# Working through substitutions in a nanobody against a thioredoxin-like protein

The surface this nanobody covers is a patchwork of loops, helices and strands on a thioredoxin-like fold domain-containing protein from Geomicrobium. It includes a patch of leucine and tyrosine side chains, several glutamates, an arginine and a glycine-containing loop.

Target sequence: MIAELSEQQFNEYERGYVLVVSPFCYTCQIAERFVYEASKVCGIEGSVYKINLQLTKHVAEKEQIMSVPTLLYKDGEHRERLVTMKSVLNVVHWMSAREEEH

Starting nanobody: DVQLQASGGGSVQAGGSLRLSCVASQNIDDLVDMGWYRQVPGSQRERVALIKGNRIKYAGSVEGRFTISRDNAKNSIYLQMNNLKPEDSAVYYCRARKIKTYWGQGTQVTVSS

This is the structural model for those sequences.
């Protein structure tokens, strides 16, 4: 549903959203569905990816990821994150604010 | 990797029109955003127009005069430039992005008084 990035691809990805997940994480499965549906509503499906934290350990350290799921917004070195994804609408509002501001 | 070929630049008098084209080497359906940037020597490249999903944004200095569009069947994006001013003189670059950013080689636009 949401395409997965390698660590190298994460480092190359300049601007957009990255959902940070872990294997065998039920709340991550729910978050992925919310993020996918929100990306469709916002018209930005192509700007949304995911990473598997177990396969991208240097990213976890560098980005100081403390929990999963985490929705990360990247814009060059700029970072914003959403750690509580309550609903599709919650994610839509968060994404829309990033799209208006950036 | 995606290769972008920009064309359509040239010399026109103020008030004139030009249409820039940018042809991609691959299907552009998968590209996240596409845009036109311009640069004069000694300055930073500035964004002129952007298509991202169903959103279109323009620089304030060109809004109402320039129109960006895309044609997925032709793997192309366009910039229609109307009512050109000498201040619009620059090299215009098309840009496309998925994970990586891809730039065209640029096309010169020169607007004389």
């Amino acid at each position: 549903m949401i395409a997965e990035l390698s660590e190298q691809q994460f480092n190359e990805y300049e601007r957009g959203y990255v959902l940070v997940v872990s294997p065998f994480c039920y709340t991550c499965q729910i978050a992925e569905r919310f993020v996918y549906e929100a990306s469709k509503v916002c018209g930005i499906e192509g700007s949304v990816y995911k990473i598997n934290l177990q396969l991208t350990k240097h990213v976890a350290e560098k980005e100081q990821i403390m929990s999963v799921p985490t929705l990360l917004y990247k814009d060059g070195e700029h970072r914003e994150r959403l750690v509580t994804m309550k609903s599709v609408l919650n994610v839509v509002h968060w994404m829309s604010a990033r799209e208006e501001e950036h | 990797d995606v290769q972008l070929q920009a064309s359509g630049g040239g010399s026109v008098q103020a008030g004139g029109s030009l249409r820039l084209s940018c042809v991609a080497s691959q299907n552009i359906d998968d590209l996240v955003d596409m845009g036109w940037y311009r640069q004069v020597p000694g300055s930073q490249r500035e964004r002129v127009a952007l298509i991202k999903g169903n959103r279109i944004k323009y620089a304030g200095s060109v809004e109402g005069r320039f129109t960006i569009s895309r044609d997925n069947a032709k793997n192309s994006i366009y910039l229609q430039m109307n009512n050109l001013k000498p201040e619009d003189s620059a090299v215009y670059y098309c840009r496309a992005r998925k994970i990586k950013t891809y730039w065209g080689q640029g096309t010169q636009v020169t607007v004389s008084s």

Residues are numbered sequentially along each chain, without an antibody numbering scheme. At the outset, the binder's CDR3 lies against the target's E12 to R15 and the neighboring L5, Q9 and Y49. CDR1 touches target G46 and S47, while CDR2 reaches target C42, E99 and H102.

Each mutant is built from, and compared with, the best design so far, called the parent. All structures and binding outcomes here are computed rather than measured.

## 1. R55N+I99A

If R55N+I99A is introduced, the predicted verdict for binding is severe impairment. In the parent, binder R55 hydrogen-bonds to the backbone of target C42, and binder I99 nestles among target L5, Q9, E12, Y13 and Y49. Alanine would fill much less of that patch, a plausible cost, but the mutant cannot be placed reliably on the target. The parent stays.

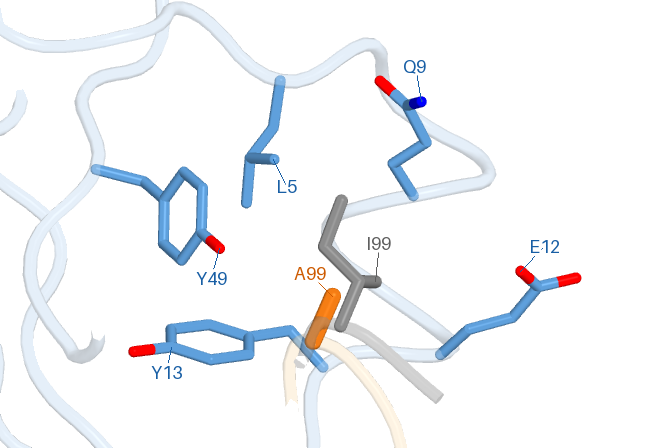
Binder I99A beside target L5, Q9, E12, Y13 and Y49, with the old side chain gray, the new one orange and target residues blue. Each close-up shows one of several predicted models, with close polar atoms joined by dashes; the discussion ignores those that don't recur across predictions.

## 2. K52Y+R97Y+K100P

The predicted affinity of the K52Y+R97Y+K100P mutant, set against the parent, comes out behind. Binder position 52 trades a salt bridge with target E99 for a hydrogen bond and packing with target R15. In CDR3, position 97 leaves R15 for target Q9, E12 and Y13, and proline only grazes E12, where K100 rested. The whole binder shifts, so blame is hard to assign.

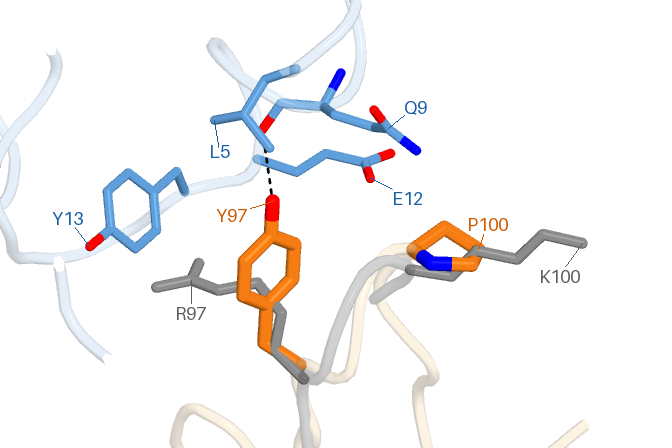
R97Y and K100P near target L5, Q9, E12 and Y13, with the parent laid onto the mutant's pose.

## 3. K57H+K98V+I99A

Introduce K57H+K98V+I99A and what you get is a steep decline in predicted binding. In the parent, K57 hydrogen-bonds to the backbone of target E99 and H102, while K98 only brushes target Y13 and Y49. No dependable complex emerges for the mutant. I99A is shared with mutant 1, which suggests that lost hydrophobic bulk matters, although neither mutant isolates it.

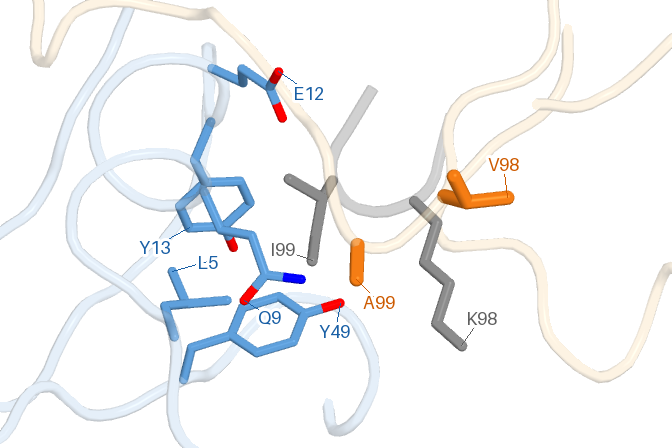
I99A and K98V near target L5, Q9, E12, Y13 and Y49, with the mutant laid onto the parent's pose.

## 4. R55H+I99L+T101I

With R55H+I99L+T101I in place, binding is expected to be greatly impaired. Leucine keeps the size of binder I99 but branches differently, and isoleucine removes the hydroxyl of binder T101, which hydrogen-bonds to target E14. Histidine shortens the binder's reach toward target C42. The mutant's placement is too uncertain to show which change matters.

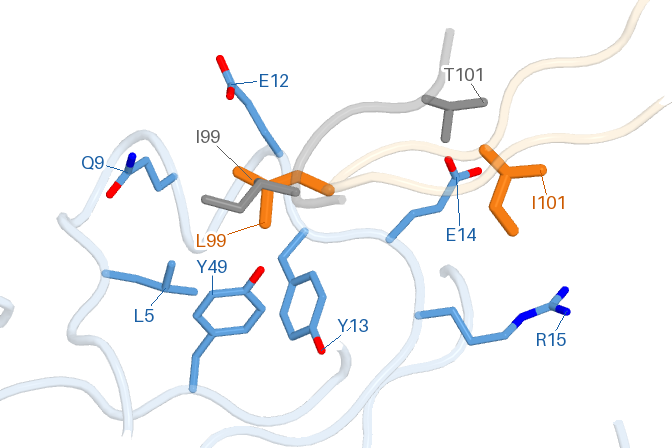
I99L and T101I beside target L5, Q9, E12 to R15 and Y49.

## 5. K52Y+G53R+N54G

Set against the parent, K52Y+G53R+N54G falls behind in computed affinity. This rewrite of CDR2 removes the charge that pairs with target E99 and moves the loop's flexible glycine along by one residue. The parent's G53 and N54 only skim the target around G43. Without a trustworthy model of the mutant complex, the cause remains open, and the starting design is still the parent.

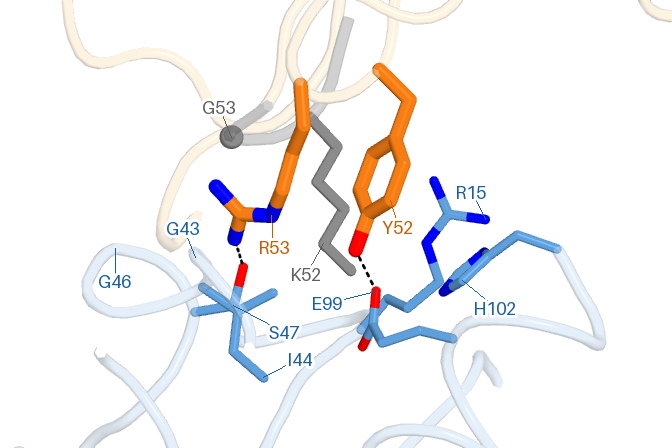
K52Y and G53R with target R15, G43, I44, G46, S47, E99 and H102.

## 6. D33E+G53H+T101S

Introduce D33E+G53H+T101S and you get a large improvement in predicted binding. Where glycine offered almost nothing, binder H53 lies against target I44, G46 and S47, hydrogen-bonding to S47 and the G43 backbone. A flat, polar ring suits a loop whose glycines leave the backbone accessible.

Binder E33, one carbon longer than aspartate, reaches target R15 to form a salt bridge. Binder S101 keeps the hydrogen bond to target E14 and adds a backbone one, while binder I99 now pairs backbone to backbone with E14. Any of these may contribute, and all three substitutions pass into the new parent.

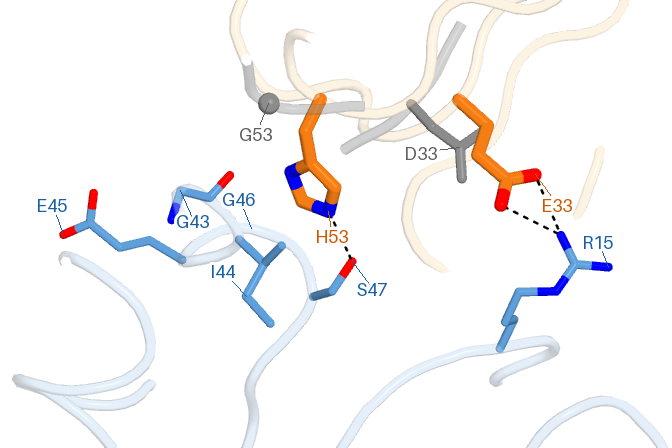
G53H and D33E beside target R15 and the loop from G43 to S47.

## 7. K52D+K57R+K98F

If K52D+K57R+K98F is introduced, the computed verdict is a heavy loss of binding. The parent's K52 forms a salt bridge with target E99, so aspartate there could turn attraction into repulsion. That is only an inference, since the mutant has no reliable docked arrangement and also alters binder K57, which bonds to the target H102 backbone, and the lightly engaged K98.

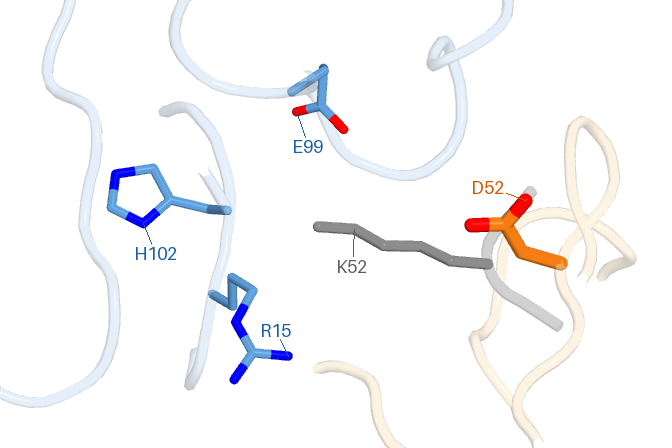
K52D near target R15, E99 and H102, with the mutant laid onto the parent's pose.

## 8. M34V+K52Y

The modelled affinity of M34V+K52Y comes out far ahead of the parent's. Binder K52 paired with target E99 but also sat near the positive target R15. Uncharged tyrosine hydrogen-bonds to both and rests against target E99 and H102. Binder E33 exchanges its R15 salt bridge for a hydrogen bond to H102.

Binder position 34 makes no lasting target contact before or after, so any effect of valine is probably indirect. K52Y also appears in the losing mutants 2 and 5, which suggests that its value depends on its neighbors or can be outweighed by them. Both substitutions are carried forward.

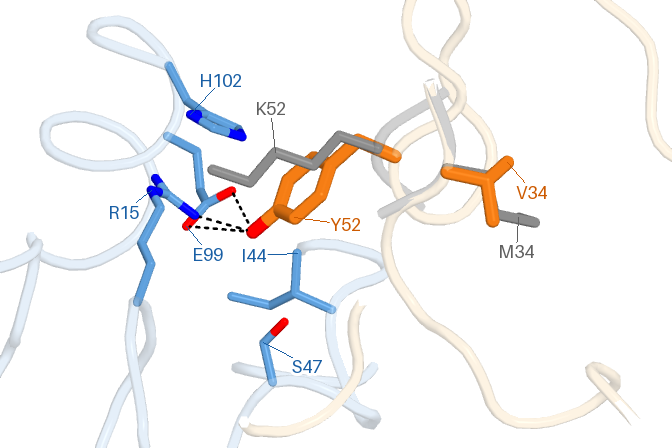
K52Y and M34V with target R15, I44, S47, E99 and H102.

## 9. R95K+R97E

Make R95K+R97E and the result is a decline in predicted binding. Binder K95 keeps the charge of arginine but loses its salt bridge to target E14. The parent's R97 leans on E14 and hydrogen-bonds to the target R15 backbone, whereas E97 does neither and brings a negative charge close to E14. That reversal is a plausible cause.

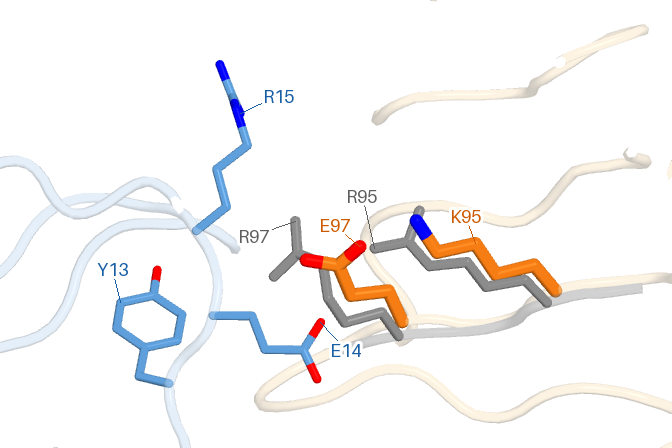
R97E and R95K facing target Y13, E14 and R15.

## 10. V32S+E33L

If V32S+E33L is introduced, binding is predicted to suffer. In CDR1, V32 sits against target G46, which the smaller serine hardly reaches. Leucine cannot replace the hydrogen bond from binder E33 to target H102 and finds no stable contact of its own. Either loss could account for the result.

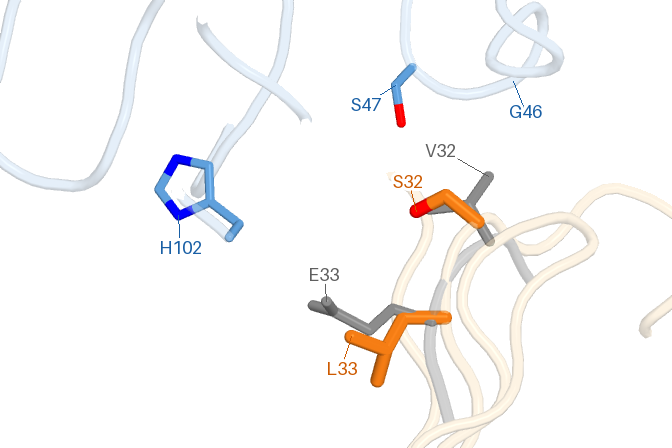
V32S and E33L near target G46, S47 and H102.

## 11. R97L+I99T+S101Y

In predicted affinity, R97L+I99T+S101Y trails the parent by a wide margin. Binder L97 loses the bond to the target R15 backbone, and T99 keeps target Y13 and Y49 but lets go of E12. The backbone bonds to target E14 survive, yet the other hydrogen bond from binder position 101 disappears, as does the salt bridge from binder R95. Backbone pairing alone appears insufficient.

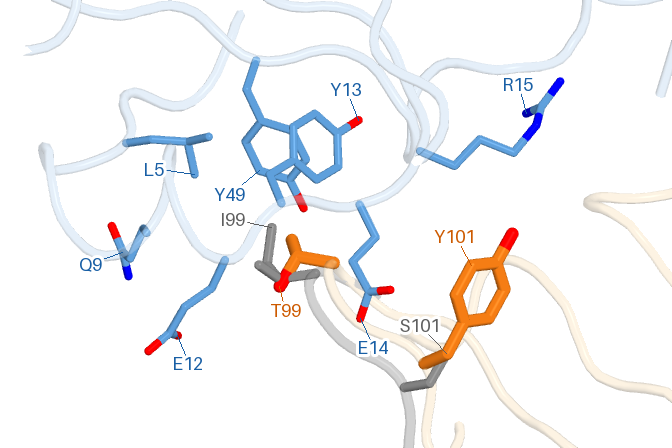
I99T and S101Y beside target L5, Q9, E12 to R15 and Y49.

## 12. R97G+I99L

Introduce R97G+I99L and computed binding drops sharply. Glycine gives up the contacts of binder R97 with target E14 and R15. Binder L99 still occupies the patch around target Y13 and Y49, but no longer pairs with the E14 backbone. Binder E33 and Y52 also lose contact with target H102, suggesting that a change in CDR3 can unsettle the other loops.

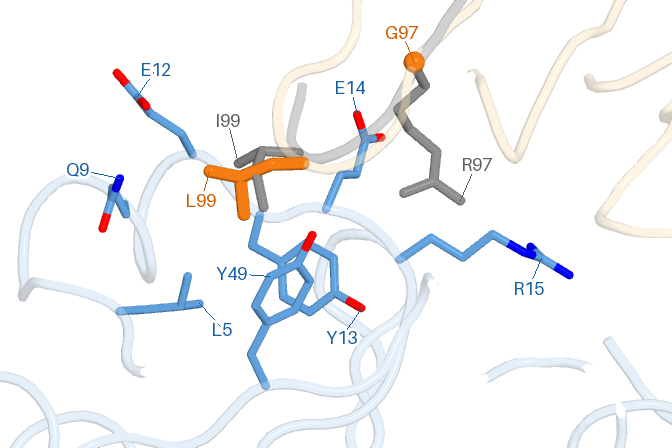
I99L and R97G with target L5, Q9, E12 to R15 and Y49.

## 13. R95V+R97H+I99Y

For R95V+R97H+I99Y, the predicted verdict is much weaker binding. Binder V95 cannot form a salt bridge with target E14, and binder H97 touches E14 without bonding to the target R15 backbone. Binder Y99 keeps its backbone pairing but lies against target Q9 and Y13, losing E12 and Y49. The ring may fit less well than isoleucine, though its effect is not separable here.

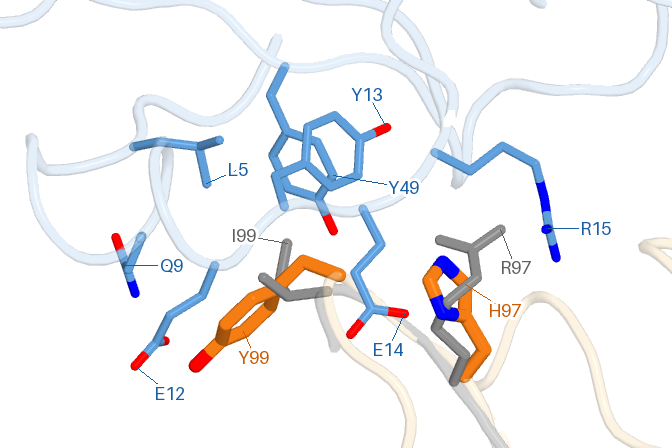
I99Y and R97H near target L5, Q9, E12 to R15 and Y49.

## 14. H53L+R95Q

The expected affinity of H53L+R95Q comes out below the parent's. Binder L53 retains contact with target I44 but loses G43, G46 and the hydrogen bond to S47. Binder Q95 drops the salt bridge to target E14, and binder Y52 loses its hydrogen bonds to target R15 and E99. Hydrophobic bulk alone may be a poor replacement for histidine.

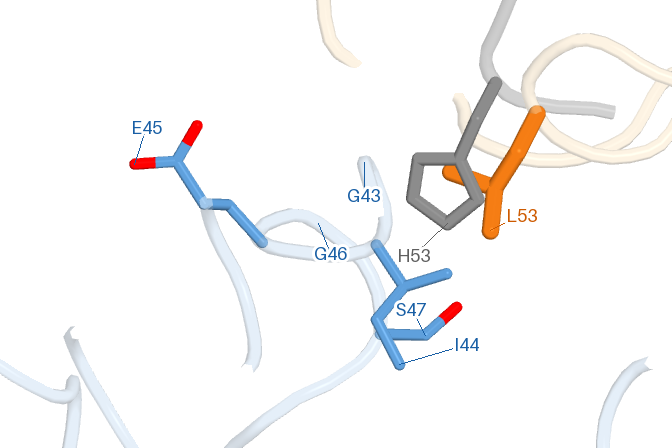
H53L against the target loop from G43 to S47.

## 15. R55F+R95N

Introduce R55F+R95N and you get essentially no shift in predicted binding. Binder F55 loses the hydrogen bond to the target C42 backbone, and binder N95 loses the salt bridge to target E14. Meanwhile, binder Y52 gains packing with target I44, and binder H53 with target S47. Either the arginine contacts matter little or these gains offset them, so be wary of blaming earlier losses on positions 55 and 95 alone. The parent is kept.

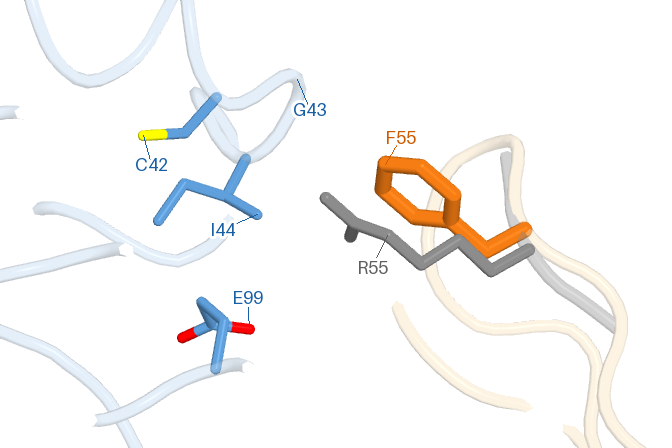
R55F near target C42, G43, I44 and E99.

## 16. V32T+H53N

If V32T+H53N is introduced, modelled binding is severely impaired. Binder T32 still touches target G46, and binder N53 keeps target I44 and the S47 hydrogen bond, though it loses G43 and G46. These local changes hardly explain so large a fall. However, binder Y52 loses its bonds to target R15 and E99, and binder E33 its bond to target H102. Mutant 14 does the same, so H53 may help position its neighbors.

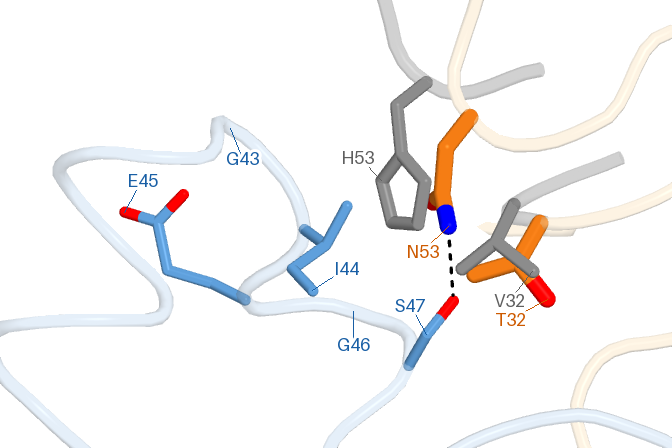
H53N and V32T beside the target loop from G43 to S47.

## 17. R55Y+K57E+R95Y

Compared with the parent, R55Y+K57E+R95Y comes out behind in predicted affinity. The tyrosines forfeit the bonds to target C42 and E14, and binder E57 loses the bond to the target H102 backbone. Mutant 15 tolerates the same losses at binder positions 55 and 95, so suspicion falls on K57E, since glutamate cannot donate a hydrogen bond as lysine does. The tyrosines may also carry their own cost.

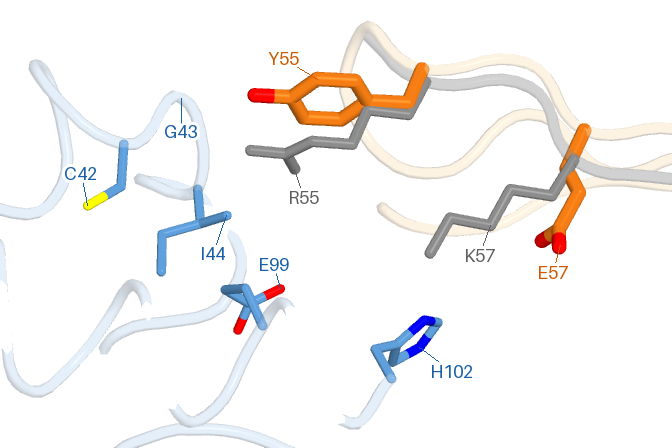
R55Y and K57E with target C42, G43, I44, E99 and H102.

## 18. E33H+Y52L+K98F

Make E33H+Y52L+K98F and what follows is a large decline in computed binding. Leucine lacks the hydroxyl and ring with which binder Y52 engages target R15, E99 and H102, and binder E33, another partner of H102, changes too. Binder K98 is only marginally involved in the parent. The mutant's position on the target is unresolved, so the explanation stays tentative.

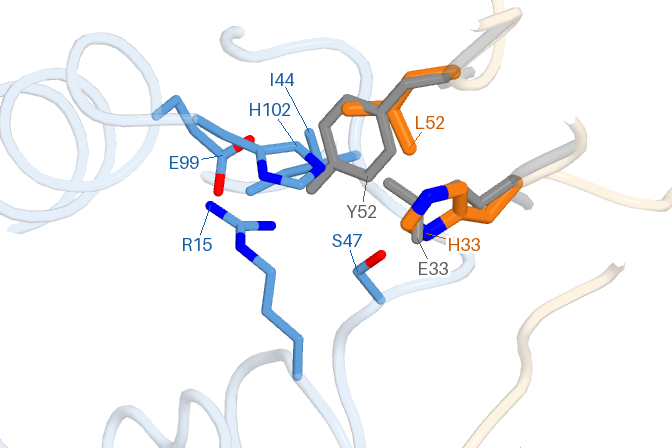
Y52L and E33H near target R15, I44, S47, E99 and H102, with the mutant laid onto the parent's pose.

## 19. R55P+S101L

With R55P+S101L introduced, the prediction is strongly impaired binding. Proline removes the bond to target C42 and may constrain CDR2. Binder L101 rests against target E14 without serine's hydrogen bonds, and binder R95 and R97 lose their hold on E14 as well. As with tyrosine in mutant 11, a bulky residue at 101 may disturb the arrangement around this glutamate. The parent stands.

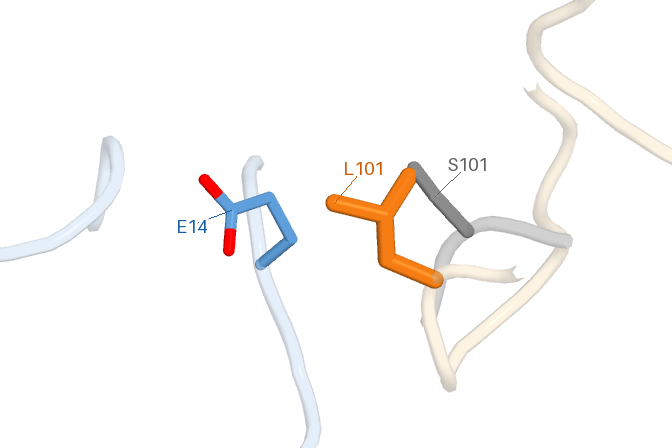
S101L beside target E14.

## The resulting design and what this target wants

The best design is mutant 8, which carries D33E+M34V+K52Y+G53H+T101S relative to the start. It is predicted to bind far better than the starting nanobody, and its interface is modelled with confidence.

Final nanobody: DVQLQASGGGSVQAGGSLRLSCVASQNIDDLVEVGWYRQVPGSQRERVALIYHNRIKYAGSVEGRFTISRDNAKNSIYLQMNNLKPEDSAVYYCRARKIKSYWGQGTQVTVSS

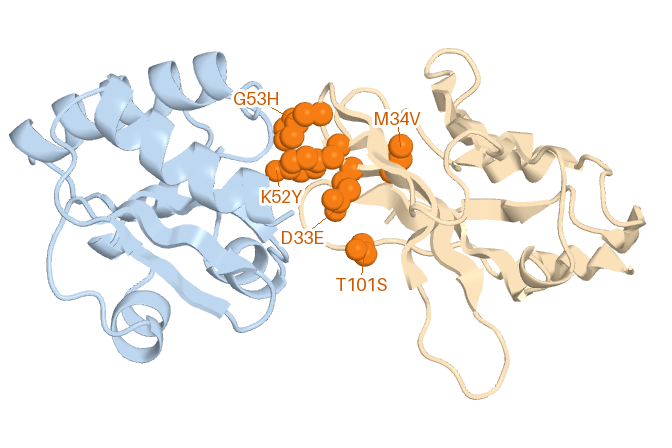
The final complex, with the target pale blue, the binder pale orange and side chains that differ from the start as orange spheres.

In CDR3, the predictions favor a close fit along target E12 to R15. Isoleucine at binder position 99 covers target E12, Y13 and Y49 while pairing with the E14 backbone. A small hydroxyl side chain at binder 101 hydrogen-bonds to E14, and arginine at binder 97 reaches the R15 backbone despite the like charge nearby. Every mutant that replaces I99 or R97 fares worse, though always alongside other substitutions.

In CDR2, they favor rings that can hydrogen-bond: histidine at 53 against the target's G43 to S47 loop, and tyrosine at 52 among target R15, E99 and H102. Binder V32, E33 and K57 supply supporting contacts, and V34 accompanies them without a steady contact of its own. Binder positions 55 and 95 look more negotiable.

The predictions argue against acidic residues at binder 52, 57 or 97, bulky ones at 101, and even conservative-looking replacements of H53 or I99. Because no substitution is tested alone, what they support most firmly is this combination of side chains.